User: An arginine on one of this target's helices meets both acidic and oily side chains of the binder. What surrounds it, in these two chains?
The target, a phage protein from Enterococcus: MSKCLDYLEKYLMGHPGKIVSLEKLKSLYADDFGENLNRKDQIVLISELKYSTTVKVINIFEKGVNKTAFCMHEKKFLNSEGN
The starting 94-residue minibinder: SREVREMFTGVYEFLKKYGLLSEIVEKKLESALKKSPEEILITLIKILEKLKKESKDEEIKKKLDNQIDNVMAIFIQNSFDYRILFEIFGLKNN

In silico complex, binder last:
Amino acid sequence: MSKCLDYLEKYLMGHPGKIVSLEKLKSLYADDFGENLNRKDQIVLISELKYSTTVKVINIFEKGVNKTAFCMHEKKFLNSEGN
Amino acid sequence: SREVREMFTGVYEFLKKYGLLSEIVEKKLESALKKSPEEILITLIKILEKLKKESKDEEIKKKLDNQIDNVMAIFIQNSFDYRILFEIFGLKNN
């Protein structure tokens, strides 16, 4: 698990019901770690999220622009249907 | 896929809004619609990256970066081979 994915999971757990845009995540990450999330780091993060059961990637439409964002999976749905 | 077509439309409208939809760019986009979802997304990323490199307006460059980020996320989430992204962005994987 990358440092960024670990951070994102902890942030979303601490803010129930929140949706975090990729743009916001970049800002939060830079503030907390003093380093910028680059293209390679973003590729790694999005790739890891394909297999995540806790965080999902969504596309939201805001002010006429599509934005990538993240939120928690509905854990009860995942537990009752697939296994 | 519906997700890819929505992204295409969003990028198209963005380019039109900011006066970046030249005749050459528009023809490339129209041709891309005949291709696979993977090729559509690659075309979008390449056009956006080229326009970013050519732009001297830092505000426009930031907006183009955000569009690239959004298209890239959908590309990766669709499990396409992201090695091409390293080539497009000039990133070498050692």
């Amino acid at each position: 698990m990358s440092k960024c994915l670990d951070y994102l999971e902890k942030y979303l757990m601490g803010h129930p019901g929140k949706i975090v845009s990729l743009e916001k995540l970049k800002s939060l990450y830079a503030d907390d770690f003093g380093e910028n999330l680059n293209r390679k780091d973003q590729i790694v993060l999005i790739s890891e999220l394909k297999y995540s059961t806790t965080v999902k990637v969504i596309n939201i439409f805001e002010k006429g622009v599509n934005k990538t964002a993240f939120c928690m999976h509905e854990k009860k749905f995942l537990n009752s249907e697939g296994n | 896929s519906r997700e890819v077509r929505e992204m295409f439309t969003g990028v198209y409208e963005f380019l039109k809004k900011y006066g970046l939809l030249s005749e050459i760019v528009e023809k490339k986009l129209e041709s891309a619609l005949k291709k696979s979802p993977e090729e559509i997304l690659i075309t979008l990323i390449k056009i956006l990256e080229k326009l970013k490199k050519e732009s001297k307006d830092e505000e426009i460059k930031k907006k183009l970066d955000n569009q690239i980020d959004n298209v890239m996320a959908i590309f990766i989430q669709n499990s396409f081979d992201y090695r091409i992204l390293f080539e497009i962005f000039g990133l070498k994987n050692n």

Reply: That is the target's R39. It lies near K26 and K40, and its helix continues through the hydrophobic I43 and I46, beside strands carrying V57 and V65 to T68. The binder covers this surface mainly with helices 4 and 5. All structures and outcomes here are computed, not measured. Each candidate is compared with the template, the best design so far.

User: What does D to Y at position 65, in helix 4, do?

Reply: Computed binding holds steady. The salt bridge to the target's R39 gives way to a ring resting against that arginine, apparently an even trade. The template stays.

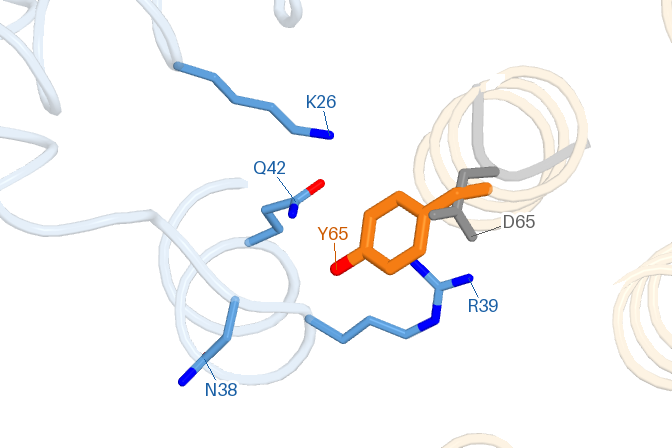
D to Y at position 65 near the target's K26, N38, R39 and Q42, with the old side chain gray, the new one orange and target residues blue. These views use one predicted model apiece and draw its polar contacts as dashes; the text counts only contacts that most of the models share.

User: And I to F at position 76, in the same helix?

Reply: Predicted affinity decreases. Isoleucine nestles against the target's I43, I46 and S47, whereas with phenylalanine the binder cannot be placed reliably. The ring is probably too bulky.

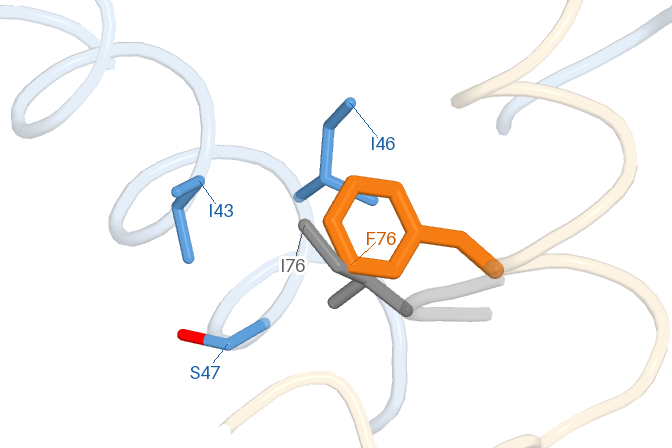
I to F at position 76, beside the target's I43, I46 and S47.

User: What about D to Q at position 69 with M to Y at position 72?

Reply: The pair underperforms in silico. In the template, D69 forms salt bridges with the target's K26 and R39, and M72 lies against its R39, Q42 and I43. The candidate has no dependable binding mode, and either the lost charge or the added bulk could be responsible.

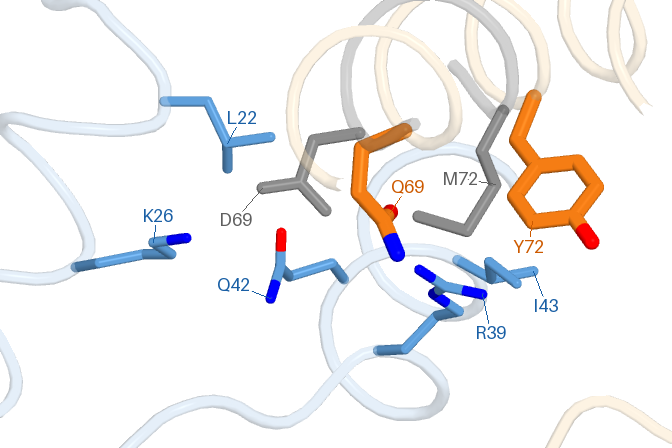
D to Q at position 69 and M to Y at position 72, near the target's L22, K26, R39, Q42 and I43.

User: How does F to Y at position 86, in helix 5, fare?

Reply: It is a predicted gain and becomes the template. The ring keeps the target's I43 and now also meets K40, while the binder's L91 reaches R39. Tyrosine plausibly suits this border between oily and charged surface because it adds a polar tip.

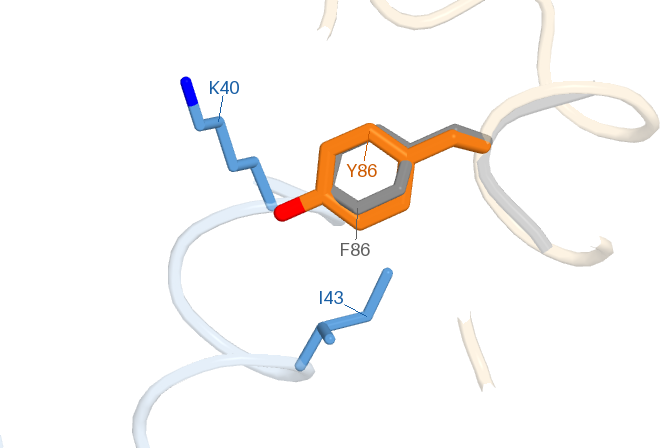
F to Y at position 86, with the target's K40 and I43.

User: Take E to T at position 13, in helix 1, plus Q to V at position 77, in helix 4.

Reply: Predicted affinity is about the same, so neither is kept. E13 only grazes the target's G64, and threonine makes no lasting contact. Valine retains the target's V57 but loses glutamine's contact with I46, including a hydrogen bond to its backbone, which therefore seems dispensable.

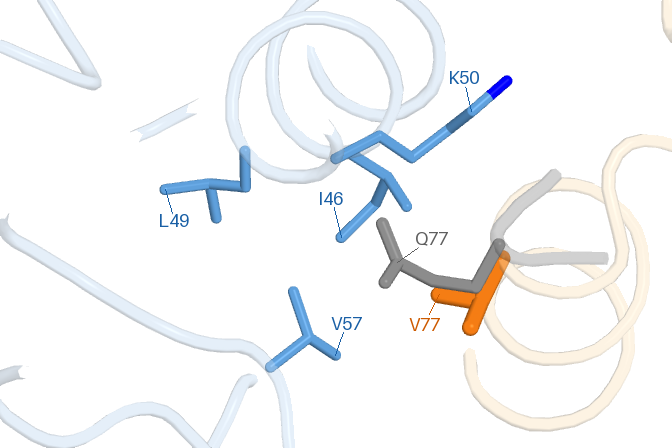
Q to V at position 77, among the target's I46, L49, K50 and V57.

User: What if D to Y at position 65 comes with L to E at position 85, in helix 5?

Reply: Computed binding goes down. The binder sits differently: Y65 only brushes the target's R39, and position 85 leaves I43 for a faint contact with N59. Since the tyrosine alone is neutral on the earlier template, the likelier cause is a charge replacing leucine against a hydrophobic patch.

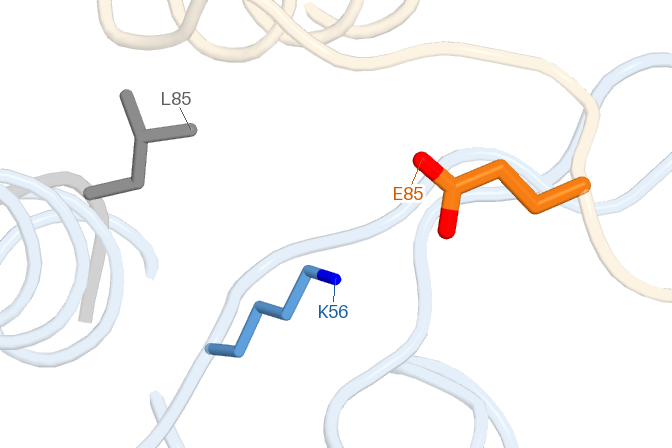
L to E at position 85 near the target's K56, with the old binder laid onto the new pose.

User: And D to Q at position 69 with Q to W at position 77?

Reply: This candidate is less likely to bind, by the model. No trustworthy arrangement replaces the one where D69 meets the target's L22, K26 and R39, and Q77 its I46 and V57. Both candidates lacking D69 lose ground, suggesting its charge matters, though each carries a bulky second substitution.

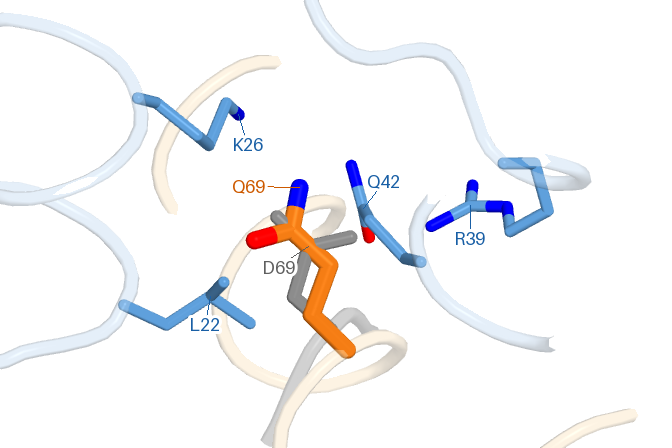
D to Q at position 69, near the target's L22, K26, R39 and Q42.

User: What happens with A to L at position 73, in helix 4?

Reply: The result is a predicted loss. Leucine keeps alanine's contacts with the target's I46 and T68 and adds V57, but the binder's M72 loses R39 and its Q77 no longer rests against I46. The larger side chain may wedge its neighbors away.

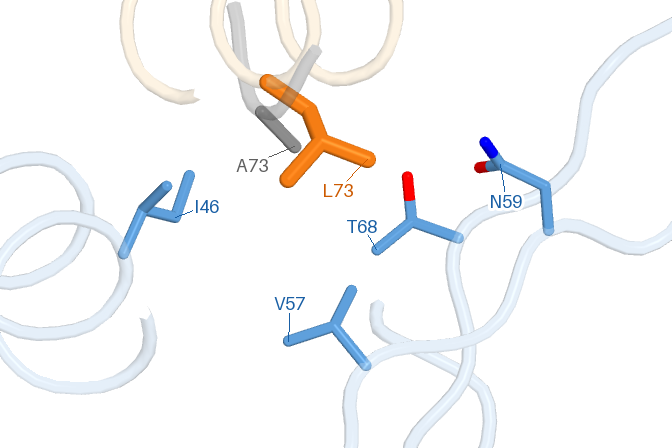
A to L at position 73, among the target's I46, V57, N59 and T68.

User: How about L to M at position 91, in the loop after helix 5?

Reply: Computed binding is essentially unchanged, and leucine stays. Methionine keeps the target's R39 but loses K40. Elsewhere, the binder's E49 gains a salt bridge to R39 and its N70 a hydrogen bond to T68, perhaps compensating.

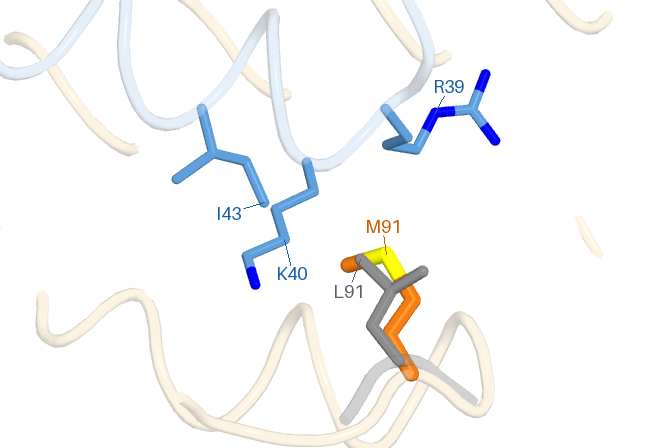
L to M at position 91, near the target's R39, K40 and I43.

User: And I to V at position 47, in helix 3, with K to P at position 92, in that loop?

Reply: They perform on a par with the template in silico and are set aside. Neither residue at position 47 engages the target consistently, and both at position 92 merely skim its K40.

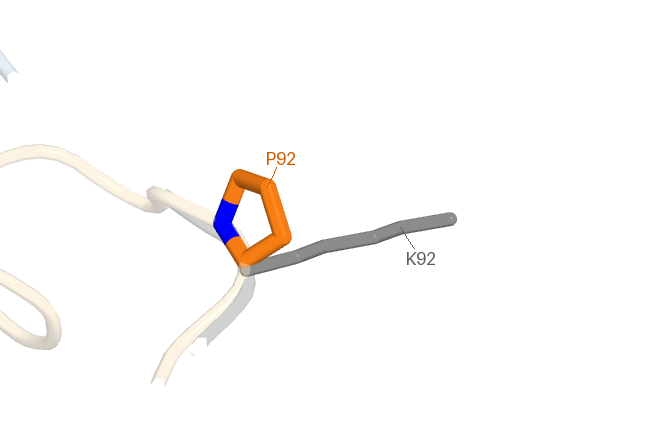
K to P at position 92, with no target residue close enough to be drawn.

User: What does I to W at position 76 do?

Reply: Predicted affinity decreases sharply. Isoleucine's fit against the target's I43, I46 and S47 gives way to no credible placement of the binder. As with phenylalanine, crowding is the probable reason.

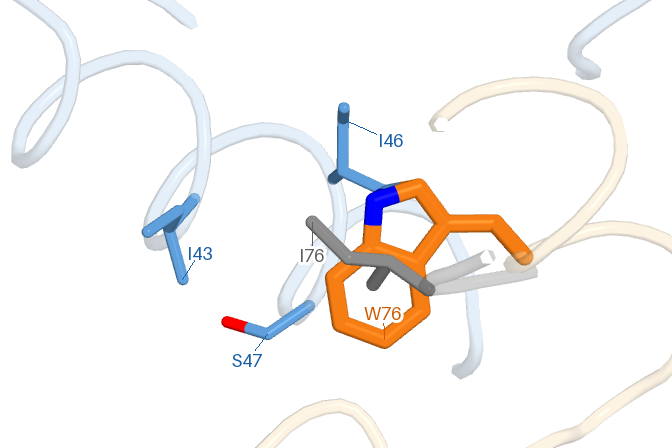
I to W at position 76, beside the target's I43, I46 and S47.

User: And I to T at position 76?

Reply: There is no real predicted change, so isoleucine remains. Threonine touches the same target residues, suggesting that a compact, branched shape matters more than strict hydrophobicity. The binder's Q77 trades I46 for a hydrogen bond to N59, while L91 loses R39 and E49 gains a salt bridge to it.

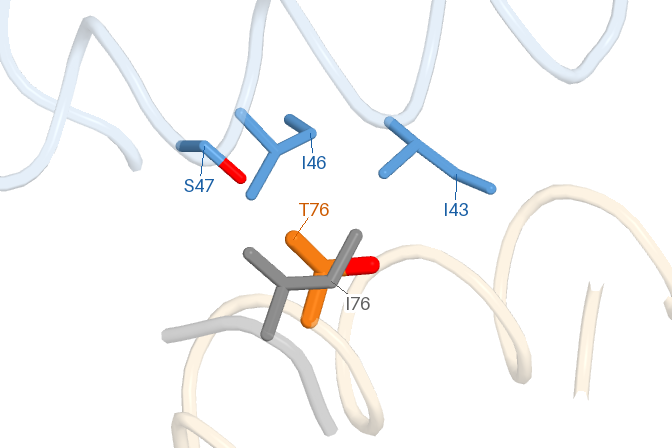
I to T at position 76, beside the target's I43, I46 and S47.

User: What about Q to D at position 67 with Q to L at position 77, both in helix 4?

Reply: Computed binding goes up, and both enter the template. Leucine gives up the backbone hydrogen bond but lies against the target's I46 and V57, a natural hydrophobic match. Position 67 goes from grazing the target's V65 to no persistent contact, and the binder's D65 gains a salt bridge to K26. The credit cannot be divided between the substitutions.

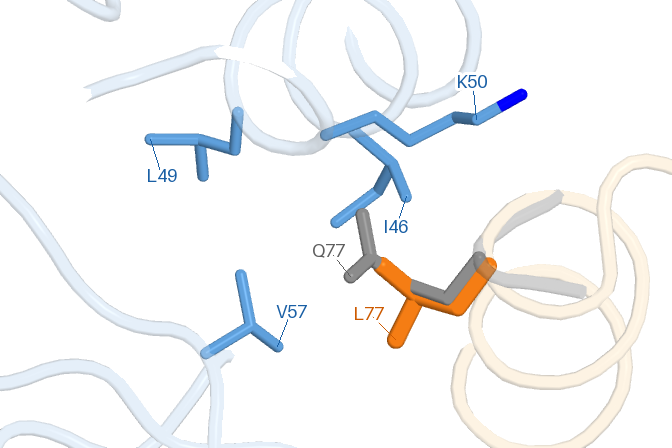
Q to L at position 77, among the target's I46, L49, K50 and V57.

User: Then L to Y at position 77 with N to R at position 94, the binder's C-terminus?

Reply: That combination underperforms in silico. Tyrosine keeps the target's I46 and V57 and adds K50, but arginine loses asparagine's hydrogen bond and close contact with K40. Like charges meeting there, or bulk at position 77, could explain it.

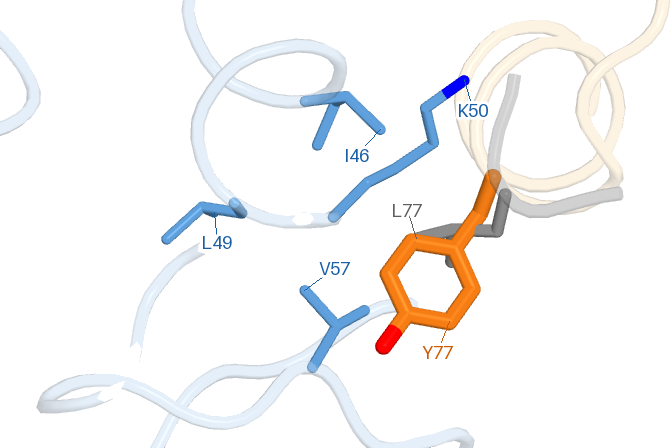
L to Y at position 77, among the target's I46, L49, K50 and V57.

User: How does G to S at position 10, in helix 1, compare?

Reply: It is about equally likely to bind, by the model, and is not retained. Glycine just brushes the target's G64, while serine hydrogen-bonds to the backbone of the target's N66. That bond may do little more than replace one to water.

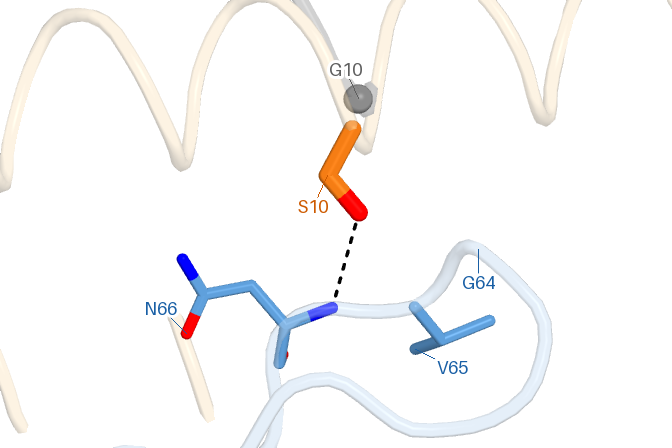
G to S at position 10, near the target's G64, V65 and N66.

User: And N to A at position 70, in helix 4?

Reply: A large predicted gain makes this the template. Asparagine hydrogen-bonds to the backbone of the target's N66 and T68 and leans on K67; alanine sits against that N66 and bonds to T68 through its own backbone. In helix 1, G10 gains a backbone hydrogen bond to the target's N66, F14 meets its V65, and K17 its K63. The smaller side chain seems to let this strand and loop settle closer, outweighing the contacts that the binder's D65, N66 and I68 lose with K26, E23 and R39, respectively.

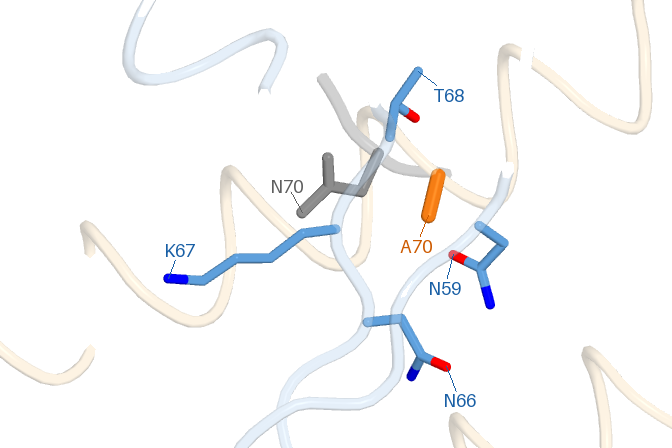
N to A at position 70, with the target's N59, N66, K67 and T68.

User: What about Y to W at position 18, in helix 1, with K to I at position 63, in helix 4?

Reply: Computed binding goes down steeply. Tyrosine hydrogen-bonds to the backbone of the target's K63 and rests against V65; tryptophan loses the bond and scarcely reaches V65. The binder's position 63 touches V65 either way. G10 and K17 also lose their contacts, despite gains for I68, M72 and F89 around the target's R39, Q42 and I43. Disruption of helix 1's fit seems likely, though neither substitution is isolated.

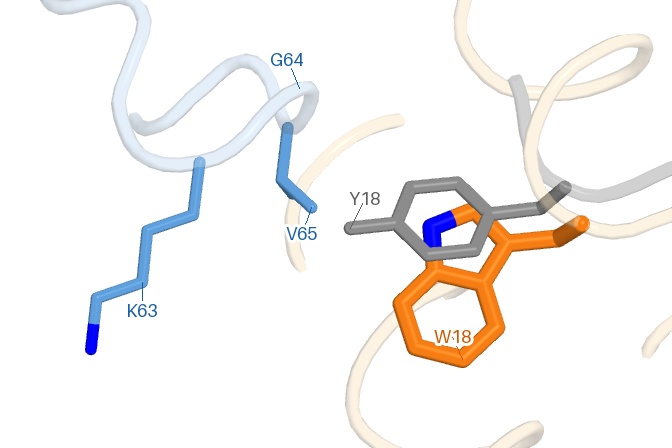
Y to W at position 18, near the target's K63, G64 and V65.

User: Which design comes out best overall?

Reply: The one combining F to Y at position 86, Q to D at position 67, Q to L at position 77 and N to A at position 70. It far outperforms the start in silico, with a confidently modelled interface in which D67 also hydrogen-bonds to the target's N66.
Its sequence: SREVREMFTGVYEFLKKYGLLSEIVEKKLESALKKSPEEILITLIKILEKLKKESKDEEIKKKLDNDIDAVMAIFILNSFDYRILYEIFGLKNN

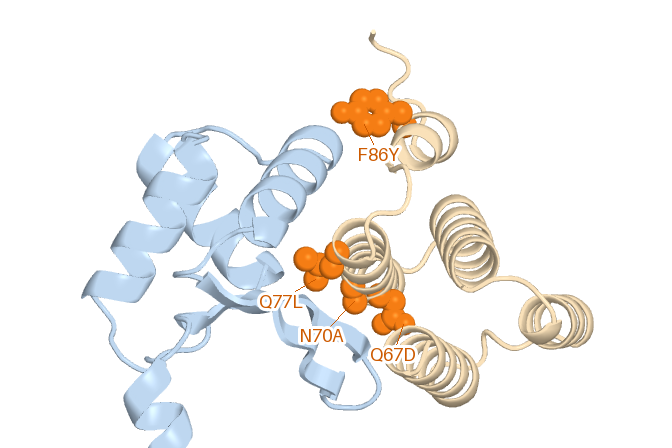
The final complex, with the target pale blue, the binder pale orange and side chains that differ from the start as orange spheres.

User: So what does this target want from a binder?

Reply: The predictions favor close-fitting, mostly hydrophobic cover over the target's I43, I46 and V57: the binder's M72, a small A73, a compact I76 or threonine, L77, Y82 and L85, with Y86 spanning I43 and K40. At the target's K26 and R39, they appear to favor an acid at binder position 69, while position 65 accepts aspartate or tyrosine, and F89 and L91 flank the arginine. Along the target's K63 to T68, they favor alanine at position 70, with G10, F14, K17 and Y18 lying close.

They argue against aromatic rings at position 76 and leucine at 73 and, less certainly because those substitutions come in pairs, against a charge at 85, losing the acid at 69, large rings at 77 and tryptophan at 18.